Target, RNA pyrophosphohydrolase from Xanthomonas campestris pv. campestris: MIDPDGFRPNVGIVLMREDGQVFWARRVRRDGWQFPQGGMNTDETPVEAMYRELREETGLLPEHVELLGATPGWLRYRLPSRAVRRNERQVCIGQKQVWFLLQFTGQESHLKLDHTDSPEFDHWRWVDFWYPVEHVVMFKRGVYARALRHLAPLAQTVAGPAAVGVMPQRALEAWLPGSSAAGHDRPRKRPRKRGGVLPVRINND

Starting design, an 84-residue minibinder: PLSEGELAAAIEARRKVVLRKARELLKDIQDMTSTPKKGFKRALRNIIRFLENNKPTMDQLEGYAGFIDFMKRETAQAEARDAQ

Co-folded model of the target and the binder:
Amino acid sequence: MIDPDGFRPNVGIVLMREDGQVFWARRVRRDGWQFPQGGMNTDETPVEAMYRELREETGLLPEHVELLGATPGWLRYRLPSRAVRRNERQVCIGQKQVWFLLQFTGQESHLKLDHTDSPEFDHWRWVDFWYPVEHVVMFKRGVYARALRHLAPLAQTVAGPAAVGVMPQRALEAWLPGSSAAGHDRPRKRPRKRGGVLPVRINND
Amino acid sequence: PLSEGELAAAIEARRKVVLRKARELLKDIQDMTSTPKKGFKRALRNIIRFLENNKPTMDQLEGYAGFIDFMKRETAQAEARDAQ
């Protein structure tokens, strides 16, 4: 189901522990890591799609989570040109998403990535709240930054501001088209976690 | 730029508005059993408890306002669907 502007409705899930760490999972078919997400079915509301995707992708039921927040409207992102299928009746140029913040209140034994015949993920781990913005595939980094920026104040009501931290400035600048041309000499320090993120930070890879 | 006193007053005024919105929506949905309202009552009670017992930042208030507006839209959409 693609809207008149070419965007497919979709939901995303930020599953957070009480300590501010978030669920981060590796896709079966690709080596990319991402938050749980998926398309909305016809006649689903965003919250209905969210609970269905939660169950399908993580095995978690509504009783294993507490709904803490949602983004206030649609967050849109465009697909890279090579992913656009122009020979279809309706061309999808991107997705529009509502993002949900869930507190994990179950046990890790409730996580079942292989409970379906076609699992989305094959590995998972807990990561720092902002880690995904710098590590998701490049074309999703903008929407991740926008989603987490909206949800962070709500996350802080549970985990506290220190555990959530602040958005890394470098991560925000890296996915804005033309931002390096306009702001490439800005004197701002990058927000830092002492000890550094290990060499997973290979530029553009 | 707002002084510290002006900012505190703005936060308190906004806190009262957001708290009223949460309480009104909770009252409106109190007797509803629709599936799209799963967890909304608990979420609203948690928001109310937080705002009654804490000094929120403006960002937290805007986050809660947006979430309350989202829950209101979800509730209205479910009601419109059920009425058909």

The site centres on a target strand, Glu66 to Ala70, flanked by a patch around Thr45 and Val47 and a helix bearing Pro153, Leu154 and Thr157. The binder covers it with helices 2 and 3. All structures and binding effects here are computed predictions, not experimental measurements. Each candidate is made from the template, meaning the best design so far.

## Candidate 1: Q77M

Per the model, binding after Q77M drops sharply. In the template, Gln77 on helix 3 rests against the target's Thr45; with methionine, the binder cannot be placed reliably. A polar amide may suit this polar loop better, though that contact hardly explains so large a loss.

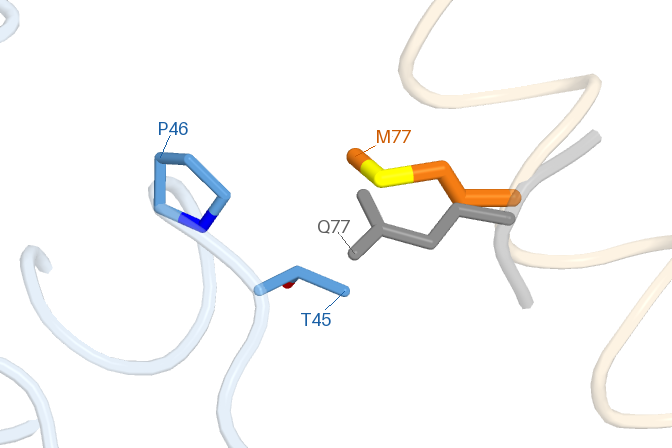
Q77M beside target Thr45 and Pro46, with the old side chain gray, the new one orange and target residues blue. Dashes in these pictures mark polar contacts in a single prediction; only those that persist from model to model count as bonds in the text.

## Candidate 2: R14K

With R14K, the complex is predicted to form much less readily. Neither side chain at this helix 1 position holds on to the target, yet the pose shifts. Binder Arg42 loses its salt bridge to target Glu66, binder Phe40 leaves target Val47, and binder Lys38 finds the target backbone at Glu63 and Val65. The effect is presumably indirect, perhaps through the binder's own fold.

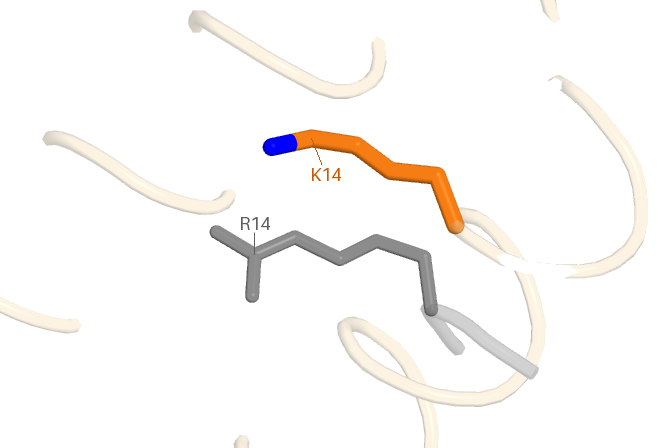
R14K, with no target residue near enough to draw.

## Candidate 3: Q60L, F70I, R73I, R81T

Combining Q60L, F70I, R73I and R81T on helix 3 is modelled as probably unfavorable. Leu60 adds contact with target Leu154, but Ile70 only grazes the surface where Phe70 sat against target Pro46, Ala70 and Phe100. Replacing the arginines removes a hydrogen bond to the target's Pro72 backbone and a salt bridge to its Glu48. Any of these losses could contribute.

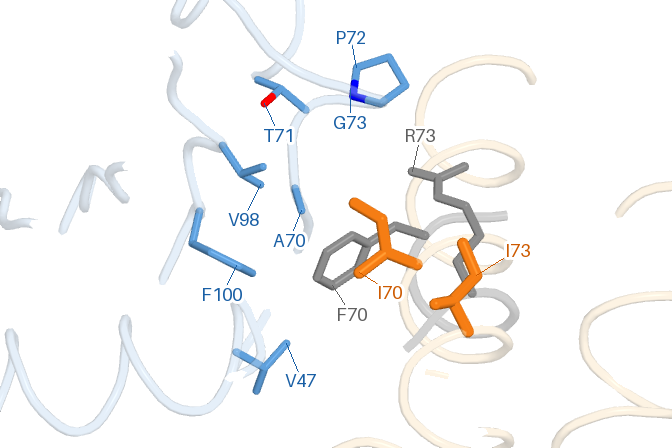
F70I and R73I among target residues including Val47, Ala70, Pro72 and Phe100.

## Candidate 4: R42Y, F67K

Predicted binding falls steeply after R42Y and F67K. In the template, Arg42 on helix 2 pairs with target Glu66, and Phe67 on helix 3 lies along the target strand from Leu67 to Ala70. The candidate has no dependable pose. Removing a charge pair and putting a charge into a packed spot are both plausible causes.

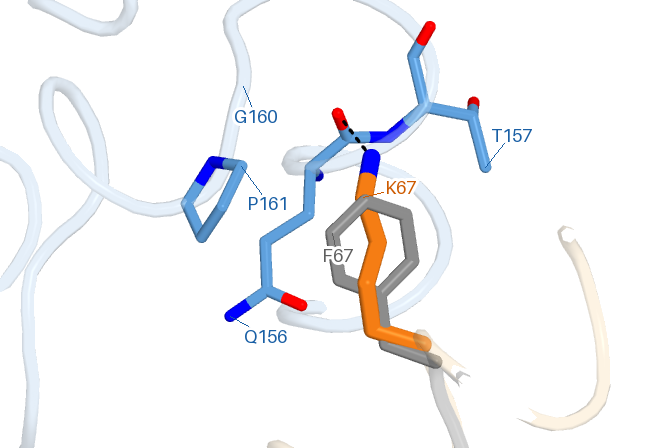
F67K, with the old binder overlaid on the new pose near target Gln156, Thr157, Gly160 and Pro161.

## Candidate 5: D59L, Q60W, Y64N, R73I

With D59L, Q60W, Y64N and R73I, the modelled complex forms far less readily. The first three replace helix 3 residues that meet the target helix at Pro153, Leu154 and Thr157, while the last removes the side chain bonded to target Pro72. No convincing arrangement emerges, and the blame cannot be divided.

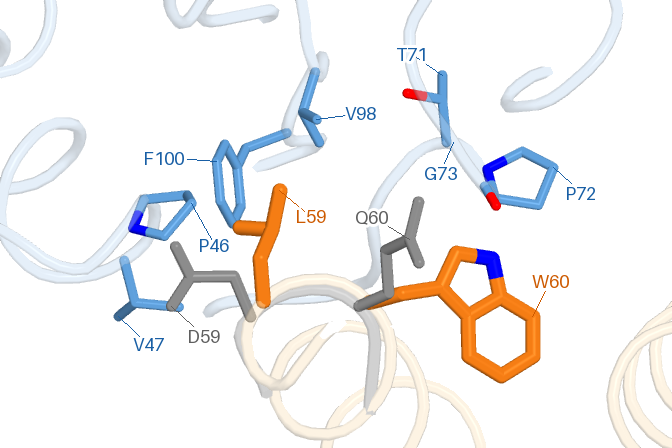
Q60W and D59L, with the old binder overlaid on the new pose near target Pro46, Val47, Pro72 and Phe100.

## Candidate 6: P1G, E4P, K21M, K38N

P1G, E4P, K21M and K38N together have essentially no predicted effect. Of the original residues, only Lys38 on helix 2 even brushes the target, at Tyr51, and none of the replacements makes lasting contact. Their distance from the action may explain the tolerance. The starting design remains the template.

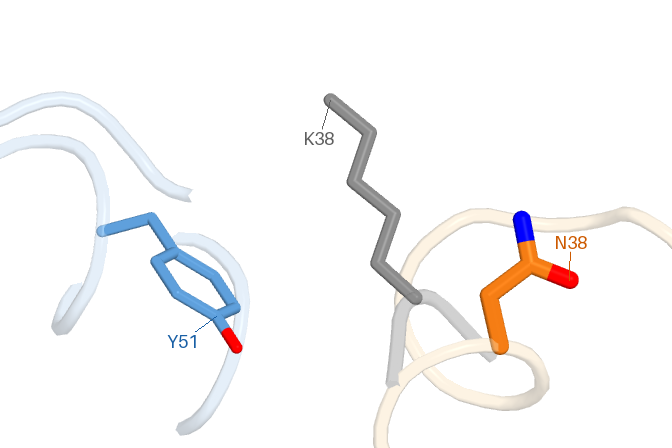
K38N beside target Tyr51.

## Candidate 7: F40K, F67L, E74W, Q77I

Computed binding moves far downward after F40K, F67L, E74W and Q77I. The template's two phenylalanines cover target Val47 and the strand, while its Glu74 hydrogen-bonds to target Thr45 and the Val47 backbone, with Gln77 alongside. Tryptophan cannot accept hydrogen bonds as a carboxylate does, which may matter, but without a trustworthy pose no single cause stands out.

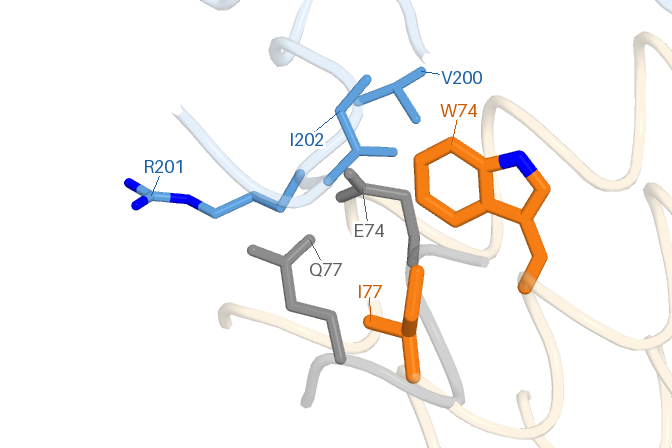
E74W and Q77I, with the old binder overlaid on the new pose near target Val200, Arg201 and Ile202.

## Candidate 8: D59K

After D59K, the complex is expected to form much less readily. Asp59 on helix 3 leans on target Pro153, and the lysine version finds no well-defined placement. Asp59 has no salt bridge to the target to lose, so the contacts leave this unexplained; the charge reversal may upset the wider electrostatics or the binder's helix.

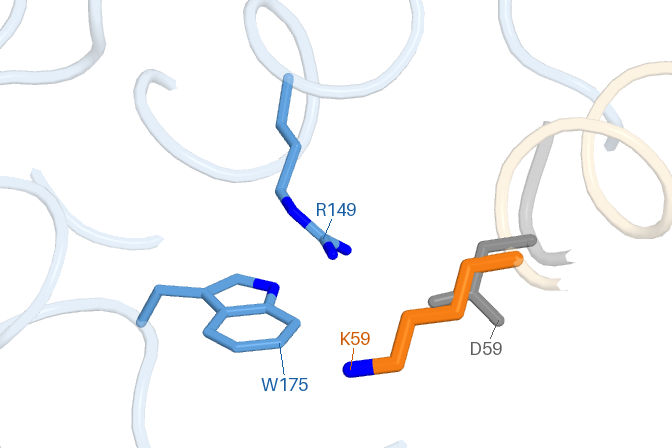
D59K, with the old binder overlaid on the new pose near target Arg149 and Trp175.

## Candidate 9: Y64H, R73F

The pair Y64H and R73F is predicted to be favorable, and this candidate becomes the template. On helix 3, His64 keeps the tyrosine's contact with target Leu154 but gives up its packing and hydrogen bond with Thr157. Phe73 loses the bond to target Pro72 and gains no steady partner. The smaller ring at 64 may fit better, although contacts alone do not explain the gain.

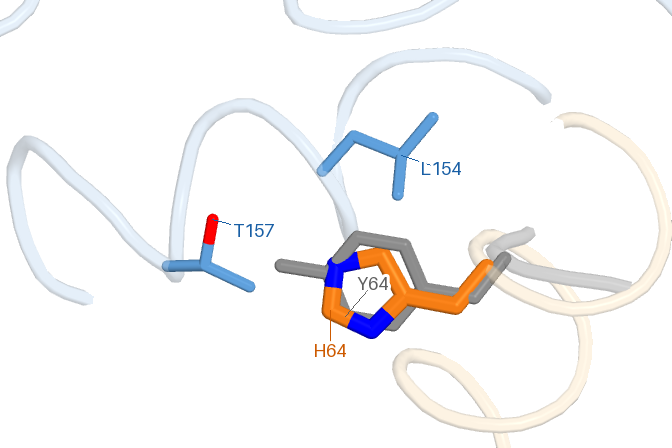
Y64H beside target Leu154 and Thr157.

## Candidate 10: F40K

Per the model, binding edges upward after F40K, so the mutation is carried forward. Phe40 on helix 2 sits against target Val47 and Leu67, whereas Lys40 only skims Val47. Less packing is no obvious reason for a gain, but it suggests that the ring is dispensable in this template.

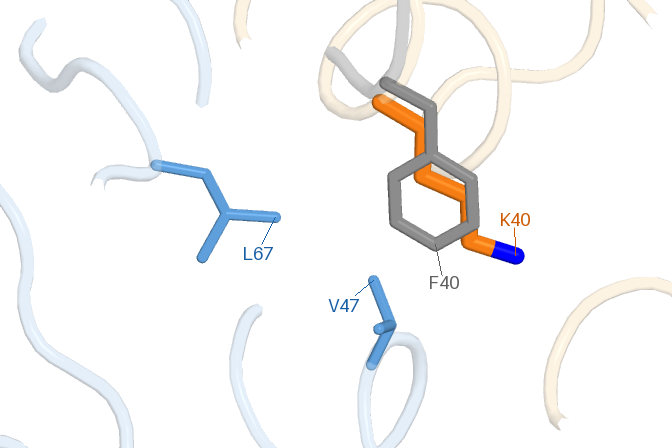
F40K beside target Val47 and Leu67.

## Candidate 11: E74D, Q84R

With E74D and Q84R, the predicted complex forms about as readily, and the template stays. Asp74 packs less widely than glutamate but keeps the hydrogen bonds to target Thr45 and the Val47 backbone, so the shorter carboxylate apparently still reaches. The binder's terminal residue 84 has no steady partner before or after.

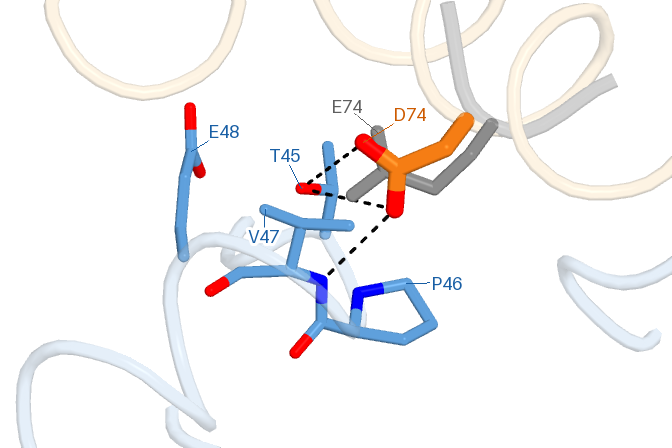
E74D beside target Thr45, Pro46, Val47 and Glu48.

## Candidate 12: G39A, K40F, F50Y, F73R

G39A, K40F, F50Y and F73R together are modelled as slightly favorable, giving a new template. Two are reversions: Phe40 regains target Val47 and Leu67, and Arg73 regains the target's Pro72 backbone. On helix 2, Ala39 sets a methyl group against target Leu67, which glycine scarcely reached, and Tyr50 meets target Thr157 as phenylalanine did. Alanine also tends to stabilize helices, but the credit belongs to the set.

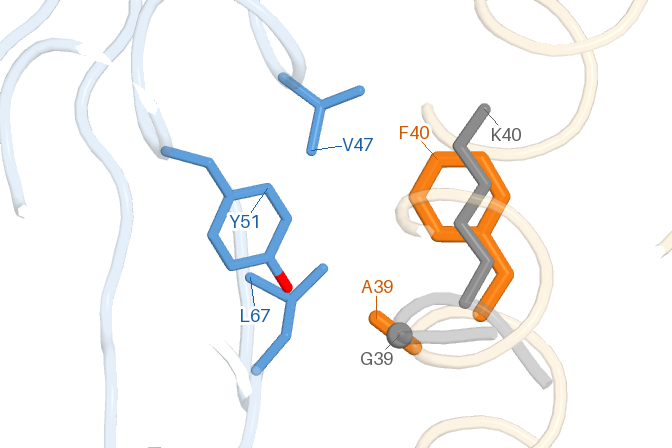
G39A and K40F beside target Val47, Tyr51 and Leu67.

## Candidate 13: P36K, A43V

Modelled binding drops a long way after P36K and A43V. Both lie on helix 2: Lys36 still touches target Val47, and Val43 presses on target Leu67, which alanine only grazed. Meanwhile binder Ala39 loses that leucine and binder Thr35 leaves target Pro62. The branched valine may wedge the helix away, or losing proline may alter its first turn.

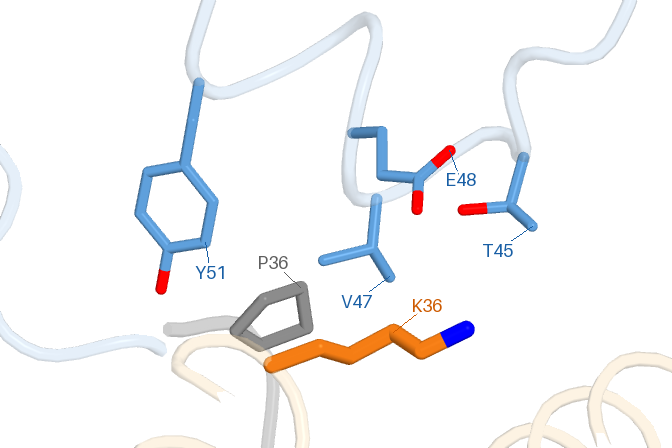
P36K beside target Thr45, Val47, Glu48 and Tyr51.

## Candidate 14: F67T

With F67T, the complex is predicted to form about as readily, and the template keeps Phe67. Its ring spans target Leu67 to Ala70, whereas threonine touches Gly69 and hydrogen-bonds to the Ala70 backbone. A polar bond to the strand may make up for the lost packing.

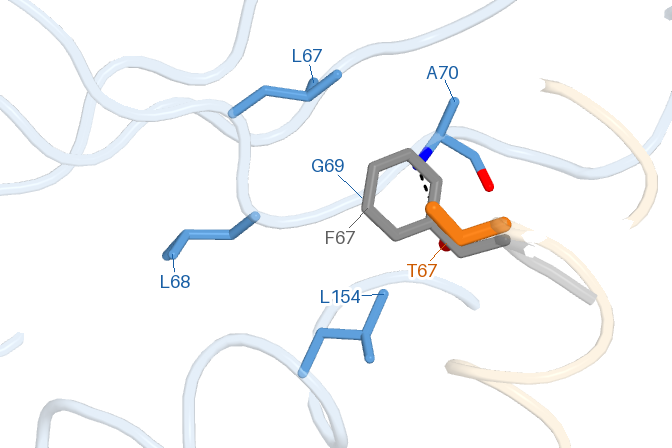
F67T beside target Leu67 to Ala70 and Leu154.

## Candidate 15: E74D

E74D alone is computed to be roughly neutral and is not adopted. Aspartate preserves the hydrogen bonds to target Thr45 and the Val47 backbone, while trading packing against Pro46 for Thr45. An acid suits the start of a target helix, where backbone NH groups need partners, and either length seems to serve.

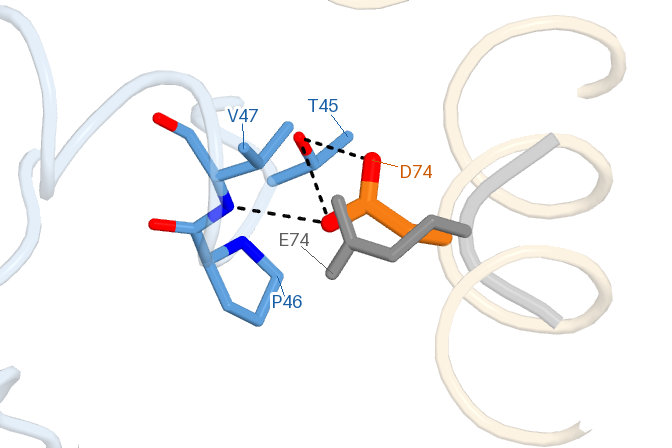
E74D beside target Thr45, Pro46 and Val47.

## Candidate 16: D31G, Q60N, F70L, Q84R

Predicted binding stays about level after D31G, Q60N, F70L and Q84R, leaving the template unchanged. Leu70 retains target Ala70 but loses Pro46, Val98 and Phe100. Asn60 swaps glutamine's contacts along the target helix for a hydrogen bond to the Pro153 backbone. Arg84 now forms a salt bridge with target Asp43, while binder loop position 31 stays uninvolved. Gains and losses may cancel.

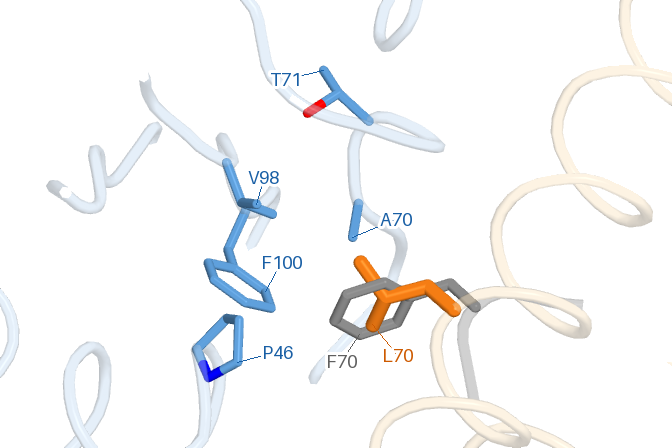
F70L among target Pro46, Ala70, Thr71, Val98 and Phe100.

## Candidate 17: Y50Q, D59S, Q77N, R81K

With Y50Q, D59S, Q77N and R81K, the modelled complex forms less readily. Gln50 hydrogen-bonds to target Thr157 and Ser59 still meets target Pro153. However, Asn77 no longer holds target Thr45, and Lys81 keeps the bond to the target's Asp43 backbone but loses the Glu48 salt bridge. Binder Glu74 also loses its hydrogen bonds, suggesting that the shorter side chains loosen this whole polar cluster.

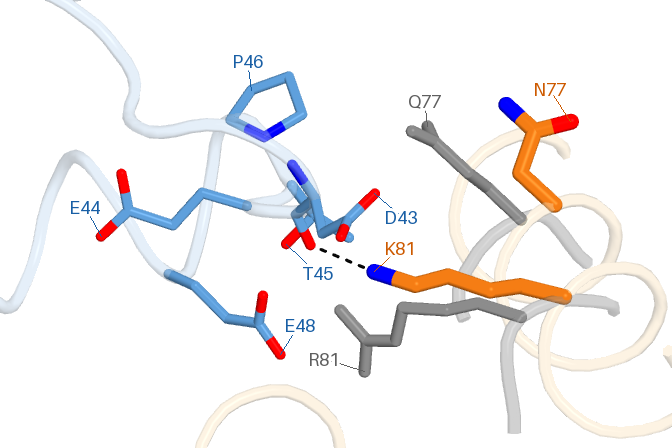
R81K and Q77N beside target Asp43, Glu44, Thr45, Pro46 and Glu48.

## The best design and what the target wants

The best design overall is candidate 12: PLSEGELAAAIEARRKVVLRKARELLKDIQDMTSTPKKAFKRALRNIIRYLENNKPTMDQLEGHAGFIDFMKRETAQAEARDAQ

It differs from the start only by G39A, F50Y and Y64H, yet is predicted to bind far better, with a confidently modelled interface. None of the three was tried alone.

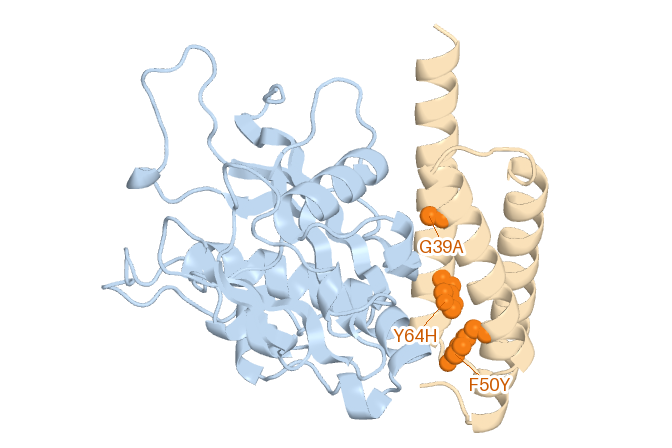
The final complex, with the target pale blue, the binder pale orange and side chains that differ from the start as orange spheres.

The predictions favor uncharged side chains over the target strand and its neighbouring hydrophobic surface, supplied here by binder Ala39, Phe40, Phe67 and Phe70. These need not all be large or aromatic: threonine is tolerated at 67, as is leucine at 70 alongside other mutations, and position 40 even accepts lysine. Against the target helix from Pro153 to Thr157, the favored binder set is Tyr50, Asp59, Gln60 and His64.

Around target Asp43 to Glu48, the predictions favor a polar cluster on the binder: a carboxylate of either length at 74, glutamine at 77, and an arginine at 81 that reaches the target's acids. Binder Arg73 adds a backbone hydrogen bond but appears optional.

The clearest mutations to avoid are Q77M, D59K and R14K, each predicted to weaken binding greatly on its own, even though position 14 makes no steady target contact. The pairs R42Y with F67K and P36K with A43V fare similarly in the model, so be wary of a charge at binder position 67 and of extra bulk where helix 2 already sits close to the target.